# Mutants of an antibody Fv against collagen VII

The target was a fibronectin type-III domain of the human collagen alpha-1(VII) chain.

Target sequence: ALGTLHVVQRGEHSLRLRWEPVPRAQGFLLHWQPEGGQEQSRVLGPELSSYHLDGLEPATQYRVRLSVLGPAGEGPSAEVTARTESPRV

Starting Fv, numbered sequentially along each chain: VH: EVQLVQSGAEVKKPGSSVKVSCKASGGTFSDYFISWVRQAPGQGLEWMGVISPGDGETNYAQKFQGRVTITADESTSTAYMELSSLRSEDTAVYYCARSGSRYGALDYWGQGTLVTVSS VL: NFMLTQPHSVSESPGKTVTISCTRSSGSISIVDVQWYQQRPGSAPTTVIYEDDKRPSGVPDRFSGSIDSSSNSASLTISGLKTEDEADYYCQSYDYKAVTGVFGGGTKLTVL

The predicted pose of the binder on its target:
Amino acid sequence: ALGTLHVVQRGEHSLRLRWEPVPRAQGFLLHWQPEGGQEQSRVLGPELSSYHLDGLEPATQYRVRLSVLGPAGEGPSAEVTARTESPRV
Amino acid sequence: EVQLVQSGAEVKKPGSSVKVSCKASGGTFSDYFISWVRQAPGQGLEWMGVISPGDGETNYAQKFQGRVTITADESTSTAYMELSSLRSEDTAVYYCARSGSRYGALDYWGQGTLVTVSS
Amino acid sequence: NFMLTQPHSVSESPGKTVTISCTRSSGSISIVDVQWYQQRPGSAPTTVIYEDDKRPSGVPDRFSGSIDSSSNSASLTISGLKTEDEADYYCQSYDYKAVTGVFGGGTKLTVL
Repeated sequence: ALGTLHVVQRGEHSLRLRWEPVPRAQGFLLHWQPEGGQEQSRVLGPELSSYHLDGLEPATQYRVRLSVLGPAGEGPSAEVTARTESPRV
Repeated sequence: EVQLVQSGAEVKKPGSSVKVSCKASGGTFSDYFISWVRQAPGQGLEWMGVISPGDGETNYAQKFQGRVTITADESTSTAYMELSSLRSEDTAVYYCARSGSRYGALDYWGQGTLVTVSS
Repeated sequence: NFMLTQPHSVSESPGKTVTISCTRSSGSISIVDVQWYQQRPGSAPTTVIYEDDKRPSGVPDRFSGSIDSSSNSASLTISGLKTEDEADYYCQSYDYKAVTGVFGGGTKLTVL
């Protein structure tokens, strides 16, 4: 089962994600969506328990959802909301 | 050295079934996914289904659902694909192939098994 | 339930560069890794690109893979073409919803 999805580091263009390993996962489906923007998705390898999500807009709130992929496809999920850092001024 | 060795060519009549074997050597059989892919003469590759030998979970392409059964015997490190209700358009070379993950590359392939369906 | 579309054939002279496209019909090409296989006549396929742009050990660096999100396609590029590169090439990915594999229709590369 998938535990909590954590944002352990925030950058200007990135979020570092972490979750507890899922021993029998066949993969993960990562969704991220900026407030007012389009959702993007990526299938991640089953061995991962962290991910560096980059290419993000600065000072922007993202809804991030991670689902476990199993034999029947998409299974349990976890969600977190986080904001990227502001640009230096 | 990882190898996948398949059973020999078969000639079948319409309406019958065929069961092709795929014996794996090298590596740990239960750590991999075994897919079955076929290729009709002069045609492209067509994905049929996959098994996780460690737990026996299978997924089949919709086109073959109800006609294909993929099984595995961990004690002999052998996977099997059975295709029933054969038709002439099922004439093809049938490959087994291995991947290290569900959504990964098919990194080792068997030599192929020609199945000819003719009246 | 998507298709991967490849040109039926391409040809080019030895020493030149060829690019083979692989366009996904629905959903983003970027969602699931794309693989490329080479198949010589009479032989089983072998992997030349995995995880969009990575080469297995033993595959020369003149083989490269790429993704273009704007055209929703993947590409295999072969530079410095050799006569031994004459083969059929297939792109492949997965439908994570159906938990099934998907092959492109294949491209015959002729080296003249």

All structures and binding outcomes were computed predictions, and none was measured.

## VL I31→Q

The prediction was that VL I31→Q left binding about unchanged. In CDR-L1, isoleucine had rested against target S41 while its backbone hydrogen-bonded to that of target V43. Glutamine preserved the backbone pairing and replaced the packing with a hydrogen bond to S41, apparently an even exchange. The starting design remained the template.

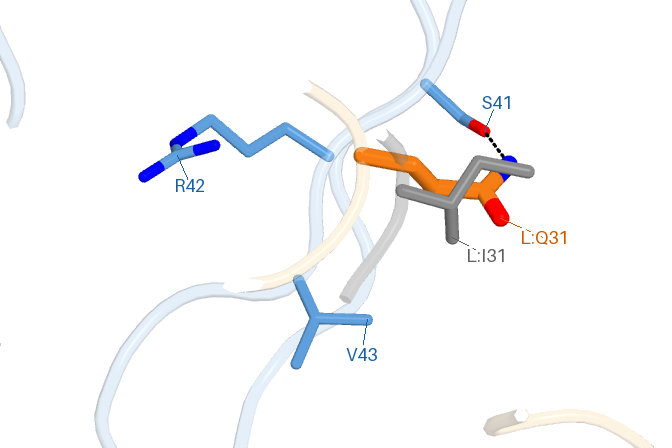
VL I31→Q beside target S41, R42 and V43, with the old side chain in gray, the new one in orange and target residues in blue. Only one of the repeated predictions is pictured each time, with dashes for its possible hydrogen bonds; the description keeps to bonds found in a majority of the models.

## VH F33→Y

On this prediction, VH F33→Y made binding stronger. The CDR-H1 phenylalanine had lain against target Q26, whereas tyrosine, with its added hydroxyl, formed a hydrogen bond to target E47.

The modelled pose also shifted. In CDR-H3, VH R102 moved from target Q26 to P46 and E47, and VH Y103 left target L69 for Q26 and the stretch from V43 to G45. The gain may therefore have reflected the new arrangement as well as the hydrogen bond. This mutant became the template.

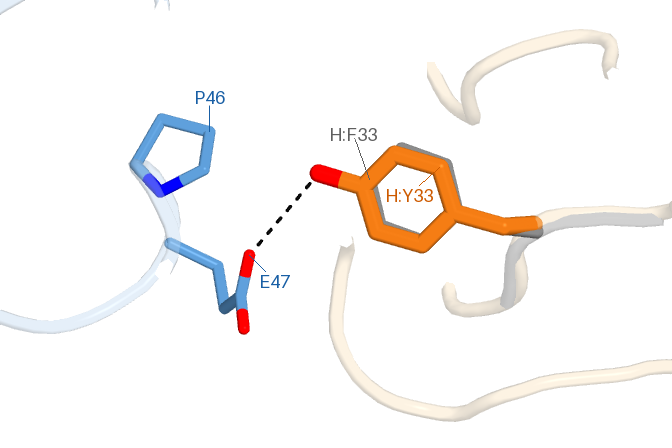
VH F33→Y near target P46 and E47, with the old binder superimposed on the new pose.

## VH R102→W

As far as predicted binding went, VH R102→W was highly detrimental. The CDR-H3 arginine had packed against target P46 and made a backbone hydrogen bond to E47. With tryptophan, the Fv could not be placed reliably, so no new contacts could be assigned. The rigid indole may have been too bulky for a site that accommodated flexible arginine. The template kept R102.

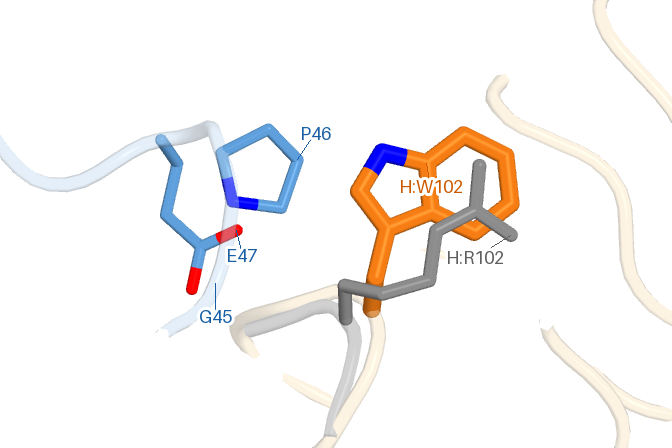
VH R102→W near target G45, P46 and E47, with the mutant superimposed on the template's pose.

## VH S101→P

Judged against the template, the VH S101→P mutant had a much looser predicted hold on the target. Serine had sat against target E47, and the mutant yielded no dependable binding geometry. Proline restricts backbone rotation and lacks an amide hydrogen, so it may have distorted the part of CDR-H3 that presented VH R102 and Y103. Serine was retained.

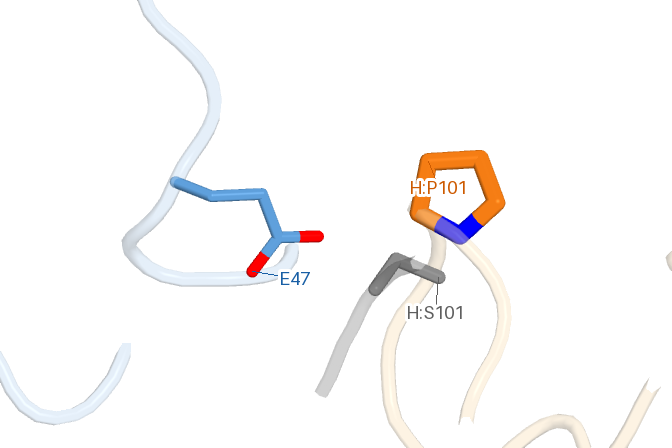
VH S101→P beside target E47, with the mutant overlaid on the template's pose.

## VH R102→Y

The VH R102→Y mutant was expected to bind less strongly. Tyrosine reproduced arginine's packing against target P46 and its backbone hydrogen bond to E47, but neighbouring VH S101 lost its contact with E47. Taken with the tryptophan result, this suggested that aromatic rings fitted the site poorly. Both mutations also removed a positive charge near acidic E47, another possible cost. The template was unchanged.

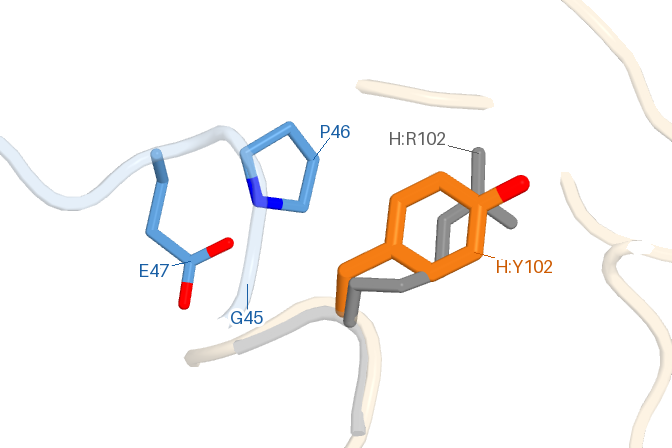
VH R102→Y alongside target G45, P46 and E47.

## VH Y103→F

The calculations suggested that VH Y103→F greatly weakened binding. This CDR-H3 tyrosine had hydrogen-bonded to the backbone of target Q26 while lying across V43, L44 and G45. Phenylalanine still met V43 and G45, but lost both the hydrogen bond and the L44 contact. Since the residues differ only by a hydroxyl, that group probably anchored the ring in position. Tyrosine stayed.

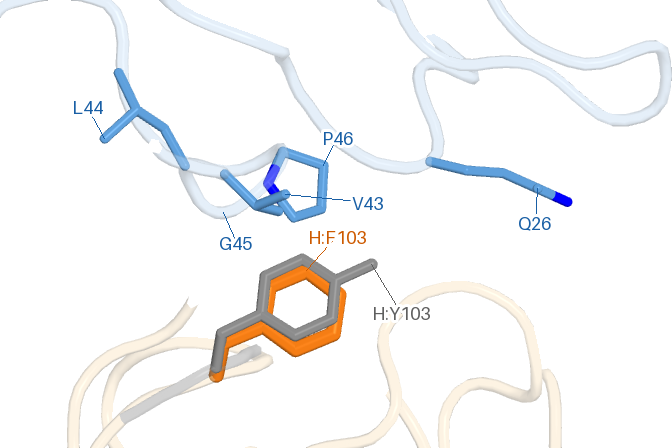
VH Y103→F among target Q26, V43, L44, G45 and P46.

## VL V99→L

In the model, VL V99→L made binding stronger. Valine in CDR-L3 had only grazed target Q26, whereas leucine packed against it. The extra carbon probably supplied enough reach to close a gap. Although glutamine ends in a polar amide, its methylene groups offer a suitable surface for an aliphatic partner. The mutation joined VH F33→Y in the template.

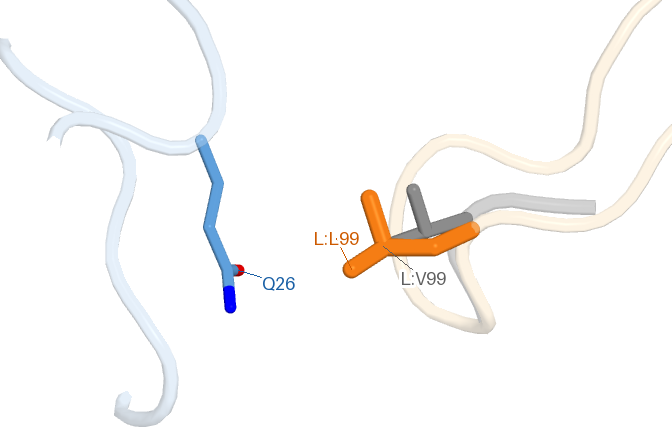
VL V99→L next to target Q26.

## VH Y103→R

For computed binding, VH Y103→R was severely detrimental. Tyrosine had linked the backbone of target Q26 with the surface from V43 to G45, and its replacement left no trustworthy model of the complex. Arginine can donate hydrogen bonds but has no aromatic ring. Together with the phenylalanine mutant, this implied that the site favored a ring and a precisely placed donor in the same side chain. The mutation was dropped.

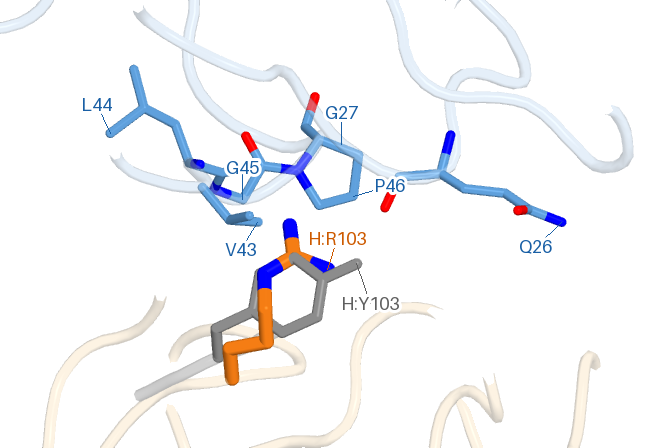
VH Y103→R near target Q26, G27 and V43 to P46, with the mutant placed on the template's pose.

## VL Y96→V

Compared with the template, the VL Y96→V mutant had a looser modelled grip. The CDR-L3 tyrosine had spanned target V43 and L69, hydrophobic residues on the domain's strands. Valine reached only V43. It was suitably nonpolar but apparently too short to cover the whole patch, and the template kept tyrosine.

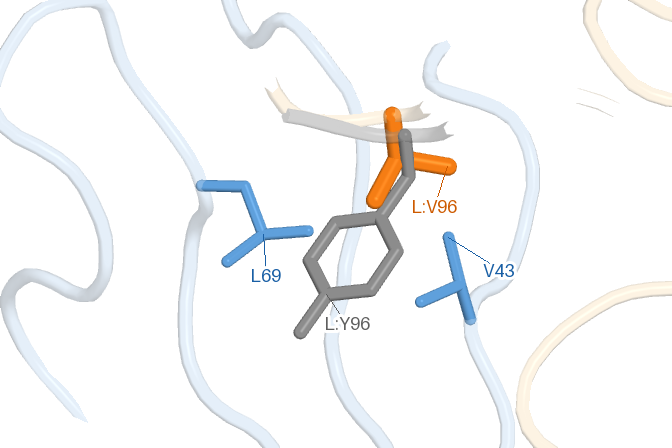
VL Y96→V with target V43 and L69.

## VL D52→L

The VL D52→L mutant was predicted to bind about as strongly as the template. Aspartate in CDR-L2 had formed a salt bridge with target R42, which leucine scarcely brushed. The bridge thus seemed to add little net benefit, perhaps because pairing charges costs them some hydration, or because VL D33 also paired with R42. Aspartate was left in place.

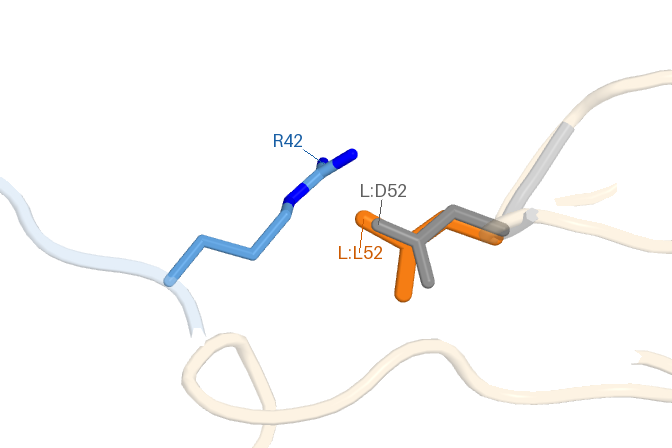
VL D52→L beside target R42.

## VL D33→A

The expectation from the model was that VL D33→A strengthened binding. The CDR-L1 aspartate gave up its salt bridge to target R42, and alanine made only marginal contact. Nearby, however, VL S30 gained a backbone hydrogen bond to R42, an interaction also seen in the starting design.

The smaller side chain may have let the loop and the arginine settle together, while VL D52 continued to supply a countercharge. This mutant became the template.

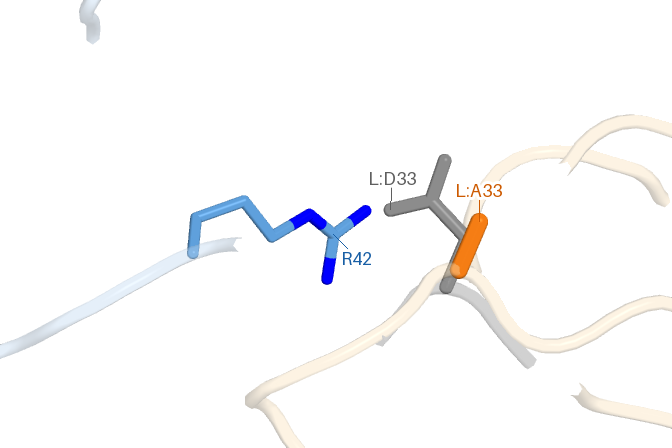
VL D33→A next to target R42.

## VL Y96→P

On this prediction, VL Y96→P made binding weaker. Like valine, proline kept the contact with target V43 and lost that with L69. VL L99 also ceased to pack against target Q26, possibly because proline altered the course of CDR-L3. The loss common to both mutants pointed to reach toward L69 as the advantage of tyrosine, which was retained.

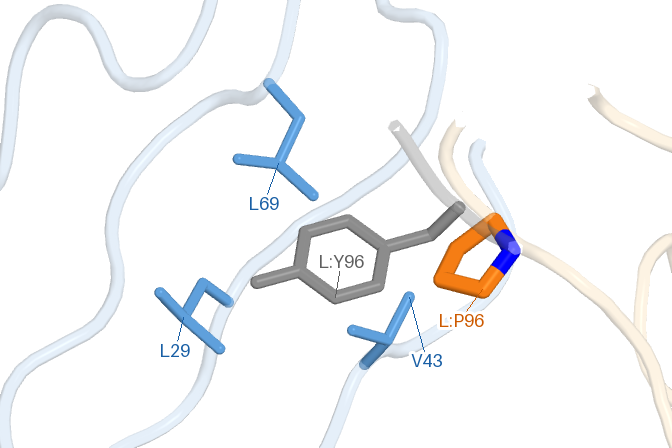
VL Y96→P among target L29, V43 and L69.

## VL I31→S

In terms of predicted binding, VL I31→S was strongly detrimental. In this template, isoleucine lay against target S41, R42 and V43. Serine preserved the backbone hydrogen bond with V43 but none of that packing. A new hydrogen bond between VH S101 and target E47 evidently did not compensate, and the mutation was not carried forward.

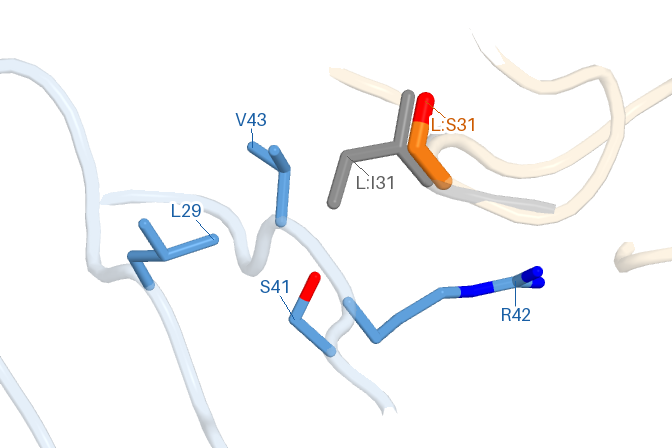
VL I31→S near target L29, S41, R42 and V43.

## VL I31→A

Judged against the template, the computed hold of the VL I31→A mutant was far looser. Alanine likewise kept only the backbone pairing with target V43. Because a small nonpolar residue fared poorly just as a small polar one had, lost side-chain bulk against target S41 to V43 was the likely common cause. Isoleucine stayed.

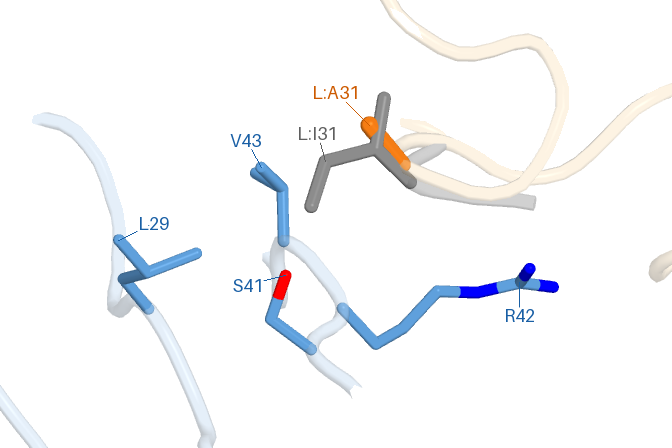
VL I31→A alongside target L29, S41, R42 and V43.

## VL I31→E

The VL I31→E mutant was expected to bind much less strongly. Glutamate kept the backbone pairing with target V43 and hydrogen-bonded to S41, but isoleucine's packing disappeared, as did the contact between VL L99 and target Q26.

Glutamine had made the same hydrogen bonds without penalty, but in the starting design, where isoleucine packed only against S41. The later template probably had more packing to lose, and placing a charge at the interface may have added to the cost. The different backgrounds prevented separating these effects. The template kept isoleucine.

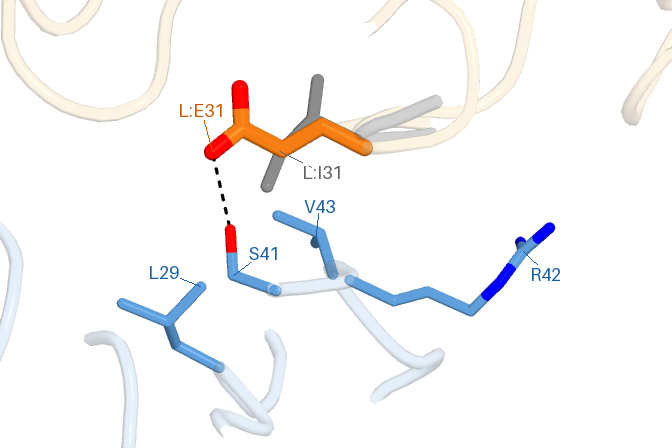
VL I31→E with target L29, S41, R42 and V43.

## VH F33→Y, VL V99→L and VL D33→A together

The best design carried these three mutations and was predicted to bind far better than the starting Fv, with a confidently modelled interface.

Final sequence: VH: EVQLVQSGAEVKKPGSSVKVSCKASGGTFSDYYISWVRQAPGQGLEWMGVISPGDGETNYAQKFQGRVTITADESTSTAYMELSSLRSEDTAVYYCARSGSRYGALDYWGQGTLVTVSS VL: NFMLTQPHSVSESPGKTVTISCTRSSGSISIVAVQWYQQRPGSAPTTVIYEDDKRPSGVPDRFSGSIDSSSNSASLTISGLKTEDEADYYCQSYDYKALTGVFGGGTKLTVL

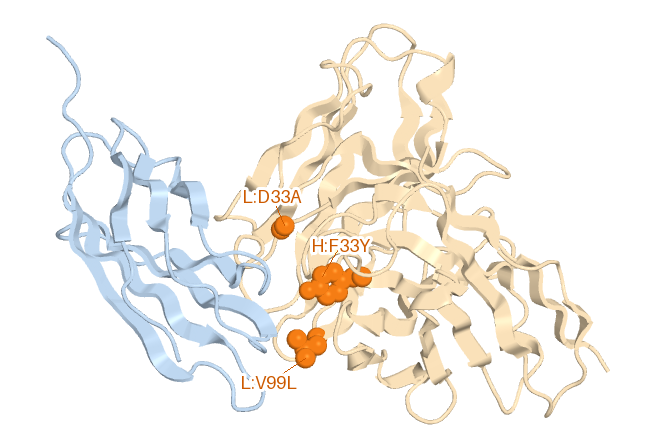
The final complex, with the target in pale blue, the Fv in pale orange and the side chains of VH Y33, VL A33 and VL L99 as orange spheres.

## What the predictions favored

The predictions favored a binder that covered the target's strand surface around V43 and reached the adjoining loop from G45 to E47. In VH, this called for tyrosine at 103, with its ring across target V43 to G45 and its hydroxyl at the Q26 backbone, and arginine at 102 against target P46. Tyrosine was preferred to phenylalanine at VH 33, although its hydrogen bond to target E47 was not among the final model's contacts.

In VL, nonpolar bulk and reach were favored: isoleucine at 31 against target S41 to V43, tyrosine at 96 across V43 and L69, and leucine at 99 against Q26. VL V32 also met target V43 but was never varied. Around target R42, alanine at VL 33, accompanied by the backbone hydrogen bond from VL S30, did better than a salt-bridging aspartate. The charge at VL 52 appeared dispensable, at least while VL D33 was present.

The changes to avoid, on these predictions, were proline at VH 101, aromatic residues at VH 102, loss of either ring or hydroxyl at VH 103, short side chains at VL 96, and small or acidic ones at VL 31.